Biochemist: The binder covers a mostly helical surface, with adjoining loops, on a MarR family DNA-binding transcriptional regulator from Microbacterium.

The target sequence is: MSQDGAGIDLETSMGYLVKEVSSALRSAMEDVLRPLGMNITHYSCLELLAQRPGLSNSELARGTFVTRQSMNVLLQTLERDGEVVRAATPAAGKALPTELTERGRERLAAATAAVRGVEVRMLSGLDDADRMTTFRALRAMAGSLRS

The 94-residue starting minibinder is: PSLFEFIDDDGRLTNAGYSLLFAFVNGDDEAFLLLLIVLFEAKRSGSPAARKFLKEVKSILSKAYYDDYEDDDDDDDEENRRRIKFVLKFLDSD

Here is the predicted structure of the unmutated complex.
């Protein structure tokens, strides 16, 4: 029945389906962020700073999956546009902690609203029971791969 | 490629200019080639706009490359860092 060297049957592959959903989600997020002048890295950076003020360039780069140099260029842009500042730190003289400005928080709020609309749309074909089952299944799958 | 796509009337990089640099420092091969072409043309031109462009690119890339280090994470793409260093040397030459 199976072809020699055929690999995965895509119509029944759970892994392929997860990849398809992830790709569609990423594309939809980019679409809603683009009119705001943002990409996913920009949005993710603001979100990380809102959750954990004062993160370093290296921590932000790791959390957004880009090089430290790319994050530095992004932060220069955000600083130019008034979305972040370097917080004054005591004389420790290390870590260039980054903080959101009020404009940065306003930009994040707009992006968060747009991104939440994407999630609503993604789940729109599922009733509450299916949403709960799907959530539990995805969490279980992620947990299995971590261990 | 037109330098005025990448630097505005005030001598600051445009969003297109920052996007080019972001892609380059993130390891994008096409951005690297395009940046080299643009920098070469800017050096040949010597115009006031070209000099502002070269100065601004040098400032941005220098900060990105020589930023104060919080750690010694060795996971950095060594080839990518070599590309950035190469461009900085090119910017410093005559």
């Amino acid at each position: 029945m199976s072809q020699d060297g055929a690999g995965i049957d895509l119509e029944t592959s759970m892994g392929y389906l997860v990849k398809e959903v992830s790709s569609a989600l990423r594309s939809a997020m980019e679409d809603v962020l683009r009119p705001l002048g943002m990409n996913i890295t920009h949005y993710s950076c603001l979100e990380l700073l809102a959750q954990r003020p004062g993160l370093s360039n290296s921590e932000l780069a790791r959390g957004t999956f880009v090089t430290r140099q790319s994050m530095n260029v992004l932060l220069q842009t955000l600083e130019r546009d008034g979305e972040v500042v370097r917080a004054a730190t005591p004389a420790a003289g290390k870590a260039l902690p980054t903080e959101l400005t009020e404009r940065g928080r306003e930009r994040l709020a707009a992006a968060t609203a747009a991104v939440r609309g994407v999630e609503v749309r993604m789940l729109s074909g599922l009733d509450d029971a299916d949403r709960m089952t799907t959530f539990r299944a995805l969490r279980a799958m992620a947990g299995s791969l971590r261990s | 490629p037109s330098l005025f796509e990448f630097i505005d009337d005030d001598g600051r990089l445009t969003n297109a200019g920052y996007s080019l640099l972001f892609a380059f420092v993130n390891g994008d091969d096409e951005a690297f080639l395009l940046l080299l072409i643009v920098l070469f043309e800017a050096k040949r031109s010597g115009s006031p706009a070209a000099r502002k462009f070269l100065k601004e690119v040098k400032s941005i890339l220098s900060k990105a490359y020589y930023d104060d280090y919080e750690d010694d994470d060795d996971d950095d793409d060594e080839e990518n860092r070599r590309r950035i260093k190469f461009v900085l040397k090119f910017l410093d030459s005559d």

How do they meet?

Structural biologist: The binder's first and third helices lie against the target's stretch from Val66 to Arg80, with further contacts from its loops and fourth helix. All structures and outcomes here are computed predictions, untested by experiment. Mutations are always in the binder, and the baseline is the best design so far.

Biochemist: Judge phenylalanine in place of Tyr18 with tryptophan in place of Val25: does predicted binding drop?

Structural biologist: Yes, it drops, and no reliable pose emerges. In the baseline's first helix, Tyr18 touches target Thr77 and Arg80, while Val25 nestles against Gln69, Ser70 and Val73. Tryptophan may be too bulky there, but the pair leaves the cause open.

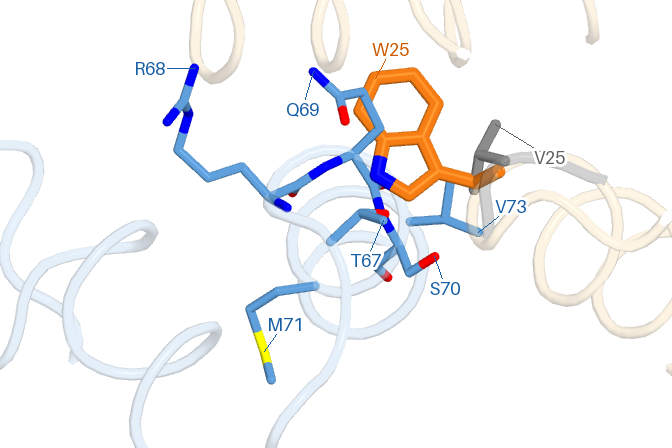
Tryptophan in place of Val25, overlaid on the earlier pose near Gln69, Ser70 and Val73, with the old side chain gray, the new orange and target residues blue. Throughout, dashed lines are the polar contacts of just the one model drawn; the description keeps to bonds found in a majority of the models.

Biochemist: Tighter or looser with methionine in place of Ile60 and phenylalanine in place of Glu70?

Structural biologist: Looser, by prediction, again without a dependable pose. Ile60, in the third helix, rests on target Val73 and Gln76; the loop residue Glu70 hydrogen-bonds to target Ser58. Losing either the branched shape or the polar group could matter.

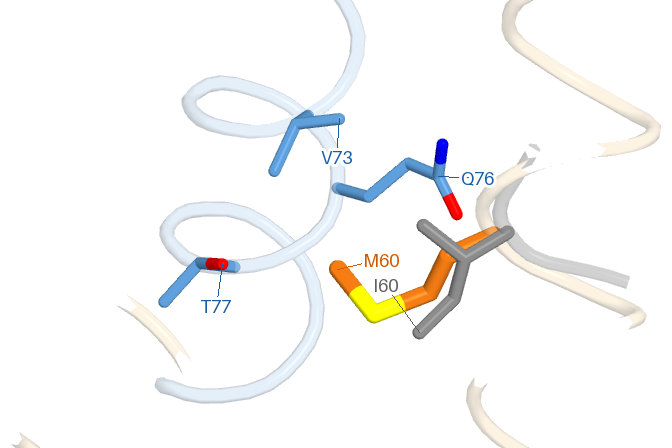
Methionine in place of Ile60, near target Val73, Gln76 and Thr77.

Biochemist: Does threonine in place of Asp68 tend to improve or spoil binding?

Structural biologist: It improves predicted binding and becomes the baseline. This third-helix aspartate has no stable partner, whereas threonine leans on the target's Arg68 and hydrogen-bonds to its Gln69. Having both a methyl and a hydroxyl probably suits that spot.

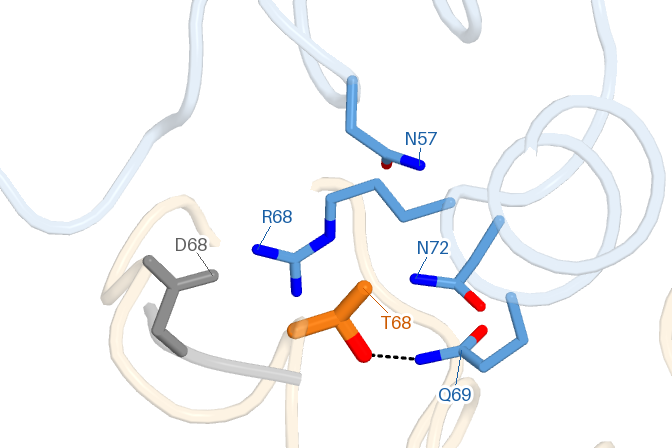
Threonine in place of Asp68, with the old binder overlaid on the new pose, near target Arg68 and Gln69.

Biochemist: How do glutamine in place of Ala64 and glutamine in place of Asp71 look?

Structural biologist: Very poor: predicted binding deteriorates sharply and the pose becomes uncertain. Ala64, in the third helix, sits against target Gln69 and Asn72, and the loop's Asp71 pairs with target Arg68 and Ser58. Crowding, lost charge or both could be responsible.

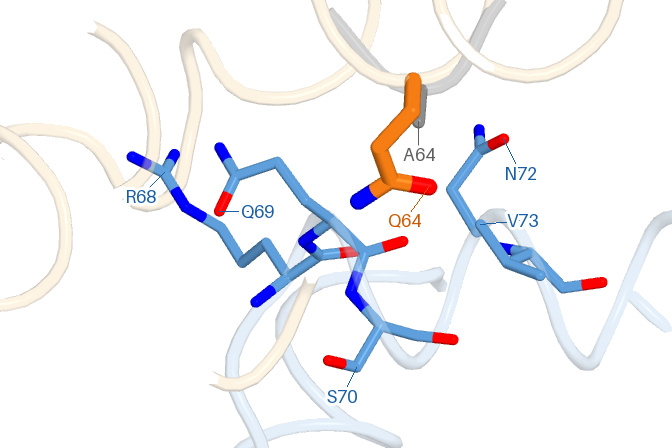
Glutamine in place of Ala64, overlaid on the earlier pose near target Gln69 and Asn72.

Biochemist: If the baseline acquires only phenylalanine in place of Tyr18, which way would binding move?

Structural biologist: Probably nowhere; the prediction stays flat, so tyrosine stays. The ring keeps target Thr77 but loses Arg80, hydrogen bond included. The hydroxyl seems dispensable, which casts suspicion on Trp25 in the earlier pair.

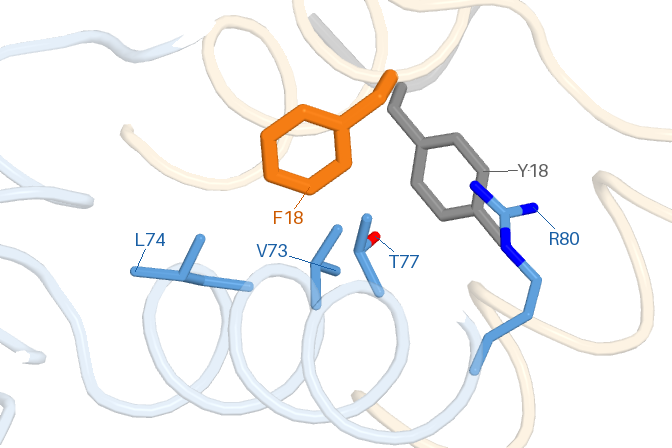
Phenylalanine in place of Tyr18, near target Thr77 and Arg80.

Biochemist: Judge tyrosine in place of Ser19: does binding drop?

Structural biologist: No, it climbs in the model, and this carries forward. Serine makes no lasting contact from the first helix; tyrosine reaches target Asn39 and hydrogen-bonds to the Gly37 backbone. That reach apparently outweighs the loss of binder Asp71's bond to Ser58.

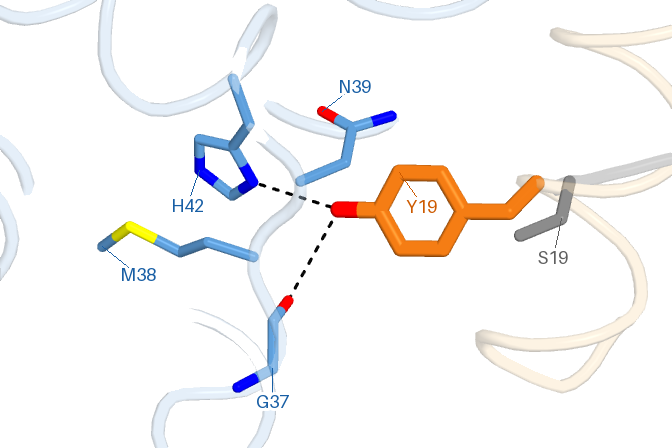
Tyrosine in place of Ser19, near target Gly37, Met38, Asn39 and His42.

Biochemist: Tighter or looser with methionine in place of Phe22 and alanine in place of Val25?

Structural biologist: Tighter, as modelled, and both are kept. In the first helix, methionine retains target Thr41 and Leu74 and trades Val66 for Val73, which the smaller alanine releases. Binder Asn80 gains a hydrogen bond to Gln69, while Asn26 loses one to Ser70. A flexible chain beside a small one may fit better, though neither earns separate credit.

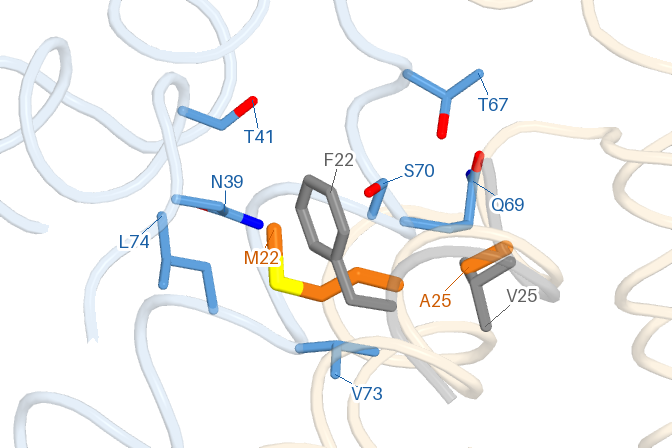
Methionine in place of Phe22 and alanine in place of Val25, near target Thr41, Ser70, Val73 and Leu74.

Biochemist: Does threonine in place of Asn26 improve or spoil binding?

Structural biologist: It spoils predicted binding badly. From the first helix, asparagine contacts target Val66 and Ser70 and hydrogen-bonds to the Thr67 backbone. Threonine manages only a bond to Ser70, so the amide's length and shape seem important.

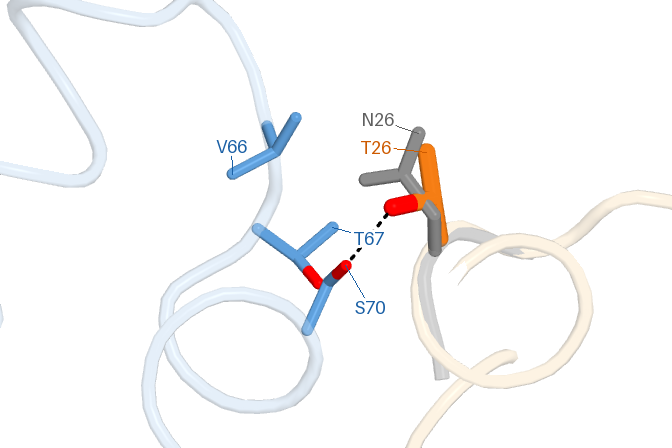
Threonine in place of Asn26, near target Val66, Thr67 and Ser70.

Biochemist: How do aspartate in place of Phe4 and threonine in place of Ala64 look?

Structural biologist: Unremarkable, with predicted binding about unchanged; neither is adopted. Loop position 4 has no steady partner either way. Thr64 adds target Val73 and a hydrogen bond to Gln76, but other contacts go, including binder Asp71's salt bridge to Arg68. Gains and losses may cancel.

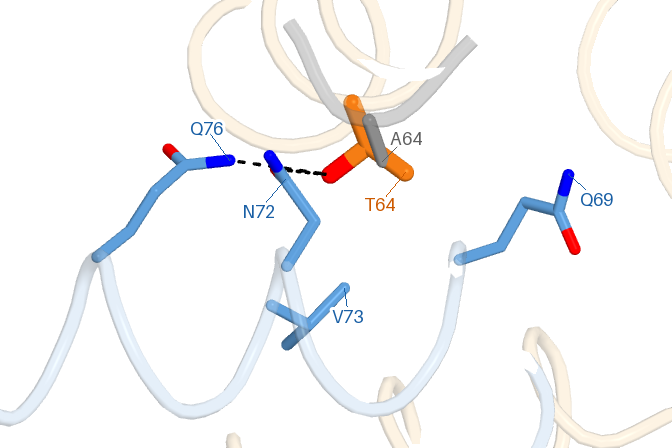
Threonine in place of Ala64, near target Gln69, Asn72, Val73 and Gln76.

Biochemist: With glutamate in place of Asp71 and glutamate in place of Asp77, which way would binding move?

Structural biologist: Upward, the model suggests, giving a new baseline. Glu71 gives up target Ser58 and Arg68, while Glu77, in the fourth helix, preserves a salt bridge to Arg68. Binder Thr68 and Glu70 gain contacts with that arginine, so the benefit may come from rearrangement around it.

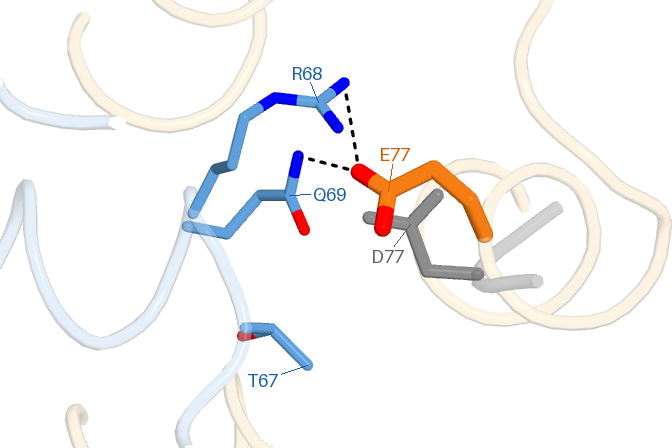
Glutamate in place of Asp77, near target Thr67, Arg68 and Gln69.

Biochemist: Judge proline in place of Leu13: does binding drop?

Structural biologist: No, the prediction holds steady, and leucine remains. This loop residue's backbone hydrogen bond to target Arg80 disappears, apparently at little cost.

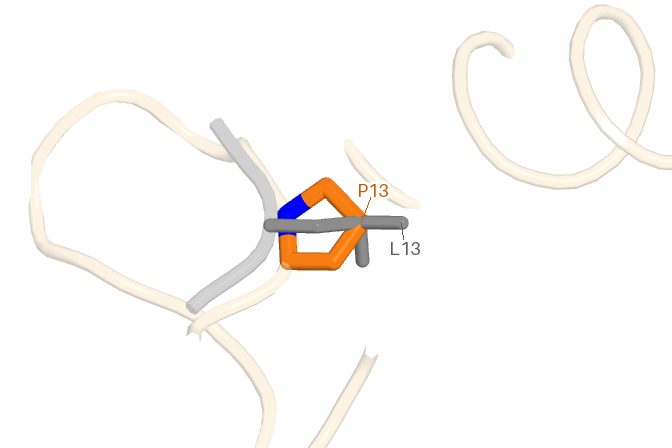
Proline in place of Leu13, with no target residue close enough to draw.

Biochemist: Tighter or looser with tryptophan in place of Met22 and tryptophan in place of Glu77?

Structural biologist: Looser, by prediction. Trp22 keeps target Thr41 and picks up Val66, but loses Val73 and Leu74. Trp77 lies against Thr67 and Arg68 with no charge for a salt bridge. Either change could hurt.

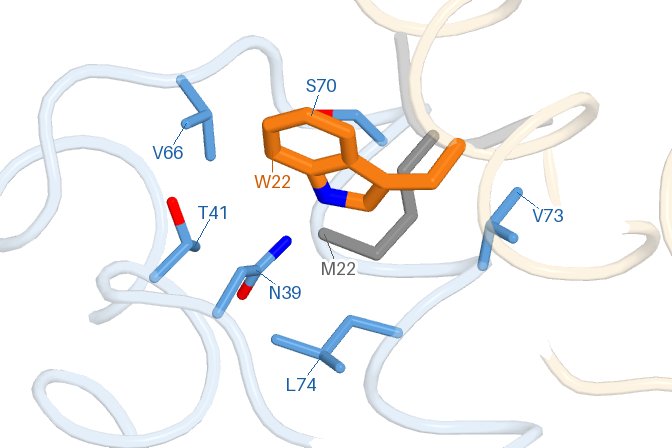
Tryptophan in place of Met22, near target Thr41, Val66, Val73 and Leu74.

Biochemist: Does arginine in place of Glu77 improve or spoil binding?

Structural biologist: It spoils it in the model. The bridge to target Arg68 vanishes, and binder Glu70 loses its bonds to Arg68 and Ser58. Like charges plausibly repel, and a new bridge from binder Glu56 to Arg80 does not compensate.

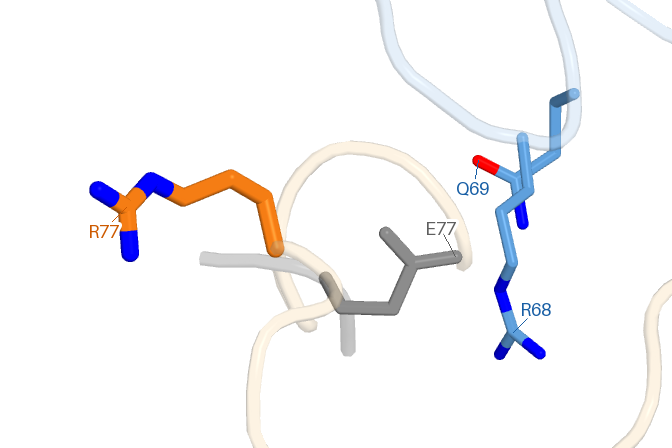
Arginine in place of Glu77, near target Arg68 and Gln69.

Biochemist: How do threonine in place of Asn26 and glutamine in place of Thr68 look?

Structural biologist: Very poor; predicted binding falls steeply. Thr26 does bond to the target's Thr67 backbone here, but loses Val66 and Ser70. Gln68 abandons threonine's contacts with target Arg68, Gln69 and Asn72. Since Thr26 alone is very damaging, glutamine's share is unclear.

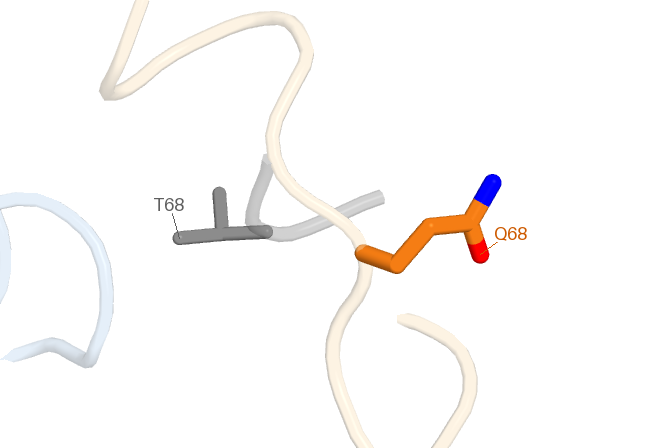
Glutamine in place of Thr68, with the old binder overlaid on the new pose and no target residue close enough to draw.

Biochemist: With threonine in place of Lys63, which way would binding move?

Structural biologist: Probably nowhere, so the baseline stands. Both residues touch target Gln76 from the third helix, suggesting that lysine's charge and length add little.

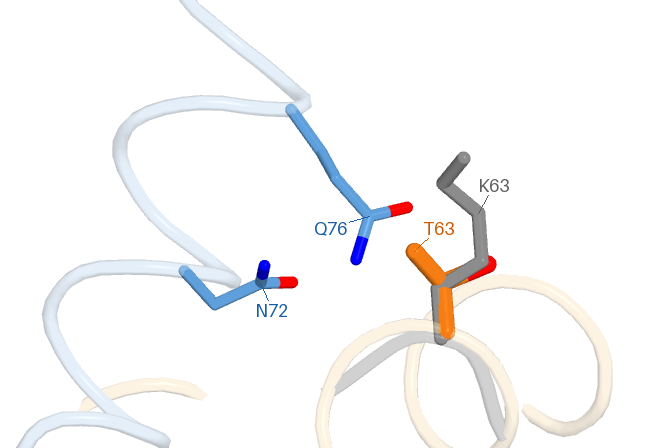
Threonine in place of Lys63, near target Asn72 and Gln76.

Biochemist: Judge asparagine in place of Tyr19 with glutamine in place of Thr68: does binding drop?

Structural biologist: Yes, a drop is predicted. Tyrosine spans target Gly37, Met38, Asn39 and His42, whereas asparagine only hydrogen-bonds to Asn39. Gln68 again finds no steady partner. Both losses probably contribute, though they cannot be separated.

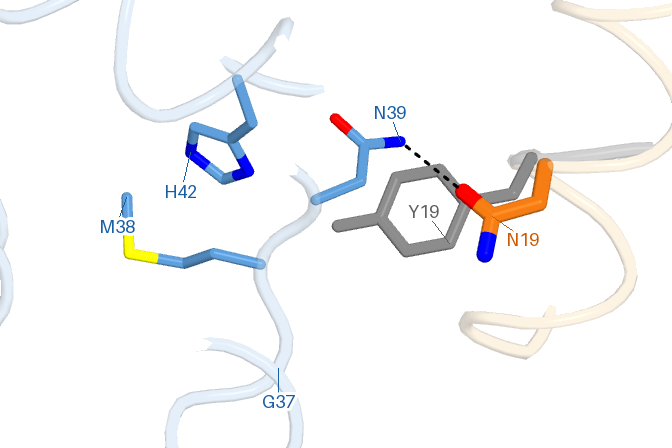
Asparagine in place of Tyr19, near target Gly37, Met38, Asn39 and His42.

Biochemist: Which design comes out best?

Structural biologist: The one carrying Tyr19, Met22, Ala25, Thr68, Glu71 and Glu77. Its modelled interface is confident, and its predicted binding is far better than the start's.

Its sequence is: PSLFEFIDDDGRLTNAGYYLLMAFANGDDEAFLLLLIVLFEAKRSGSPAARKFLKEVKSILSKAYYDTYEEDDDDDEEENRRRIKFVLKFLDSD

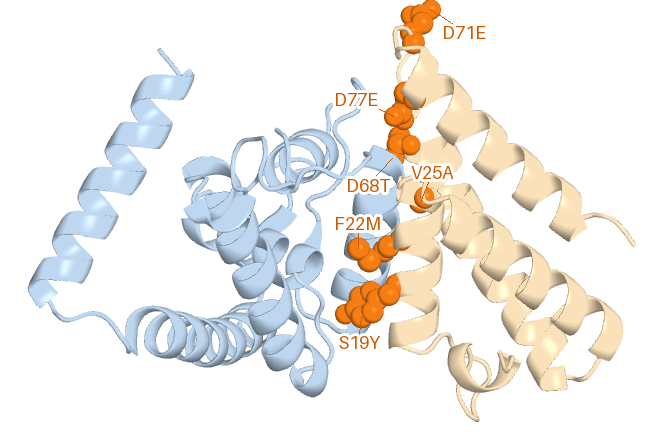
The final complex, with the target pale blue, the binder pale orange and side chains that differ from the start as orange spheres.

Biochemist: So what does this target want from a binder?

Structural biologist: On the first helix, the predictions favor a long, polar aromatic at 19 reaching the target's Gly37 loop, a flexible hydrophobe at 22 paired with a small residue at 25, and asparagine at 26 against target Val66, Thr67 and Ser70. On the third, they favor threonine at 68, with Ile60 and a compact residue at 64 covering target Gln69 to Gln76. Target Arg68 suits acidic neighbors, here binder Glu70, Asp73 and Glu77. Positions 13 and 63 and the Tyr18 hydroxyl look more forgiving.

The clearest things to avoid are threonine at 26 and positive charge at 77. Tryptophan at 22, 25 or 77 and glutamine at 64 or 68 also look unfavorable, though that evidence comes only from paired mutations.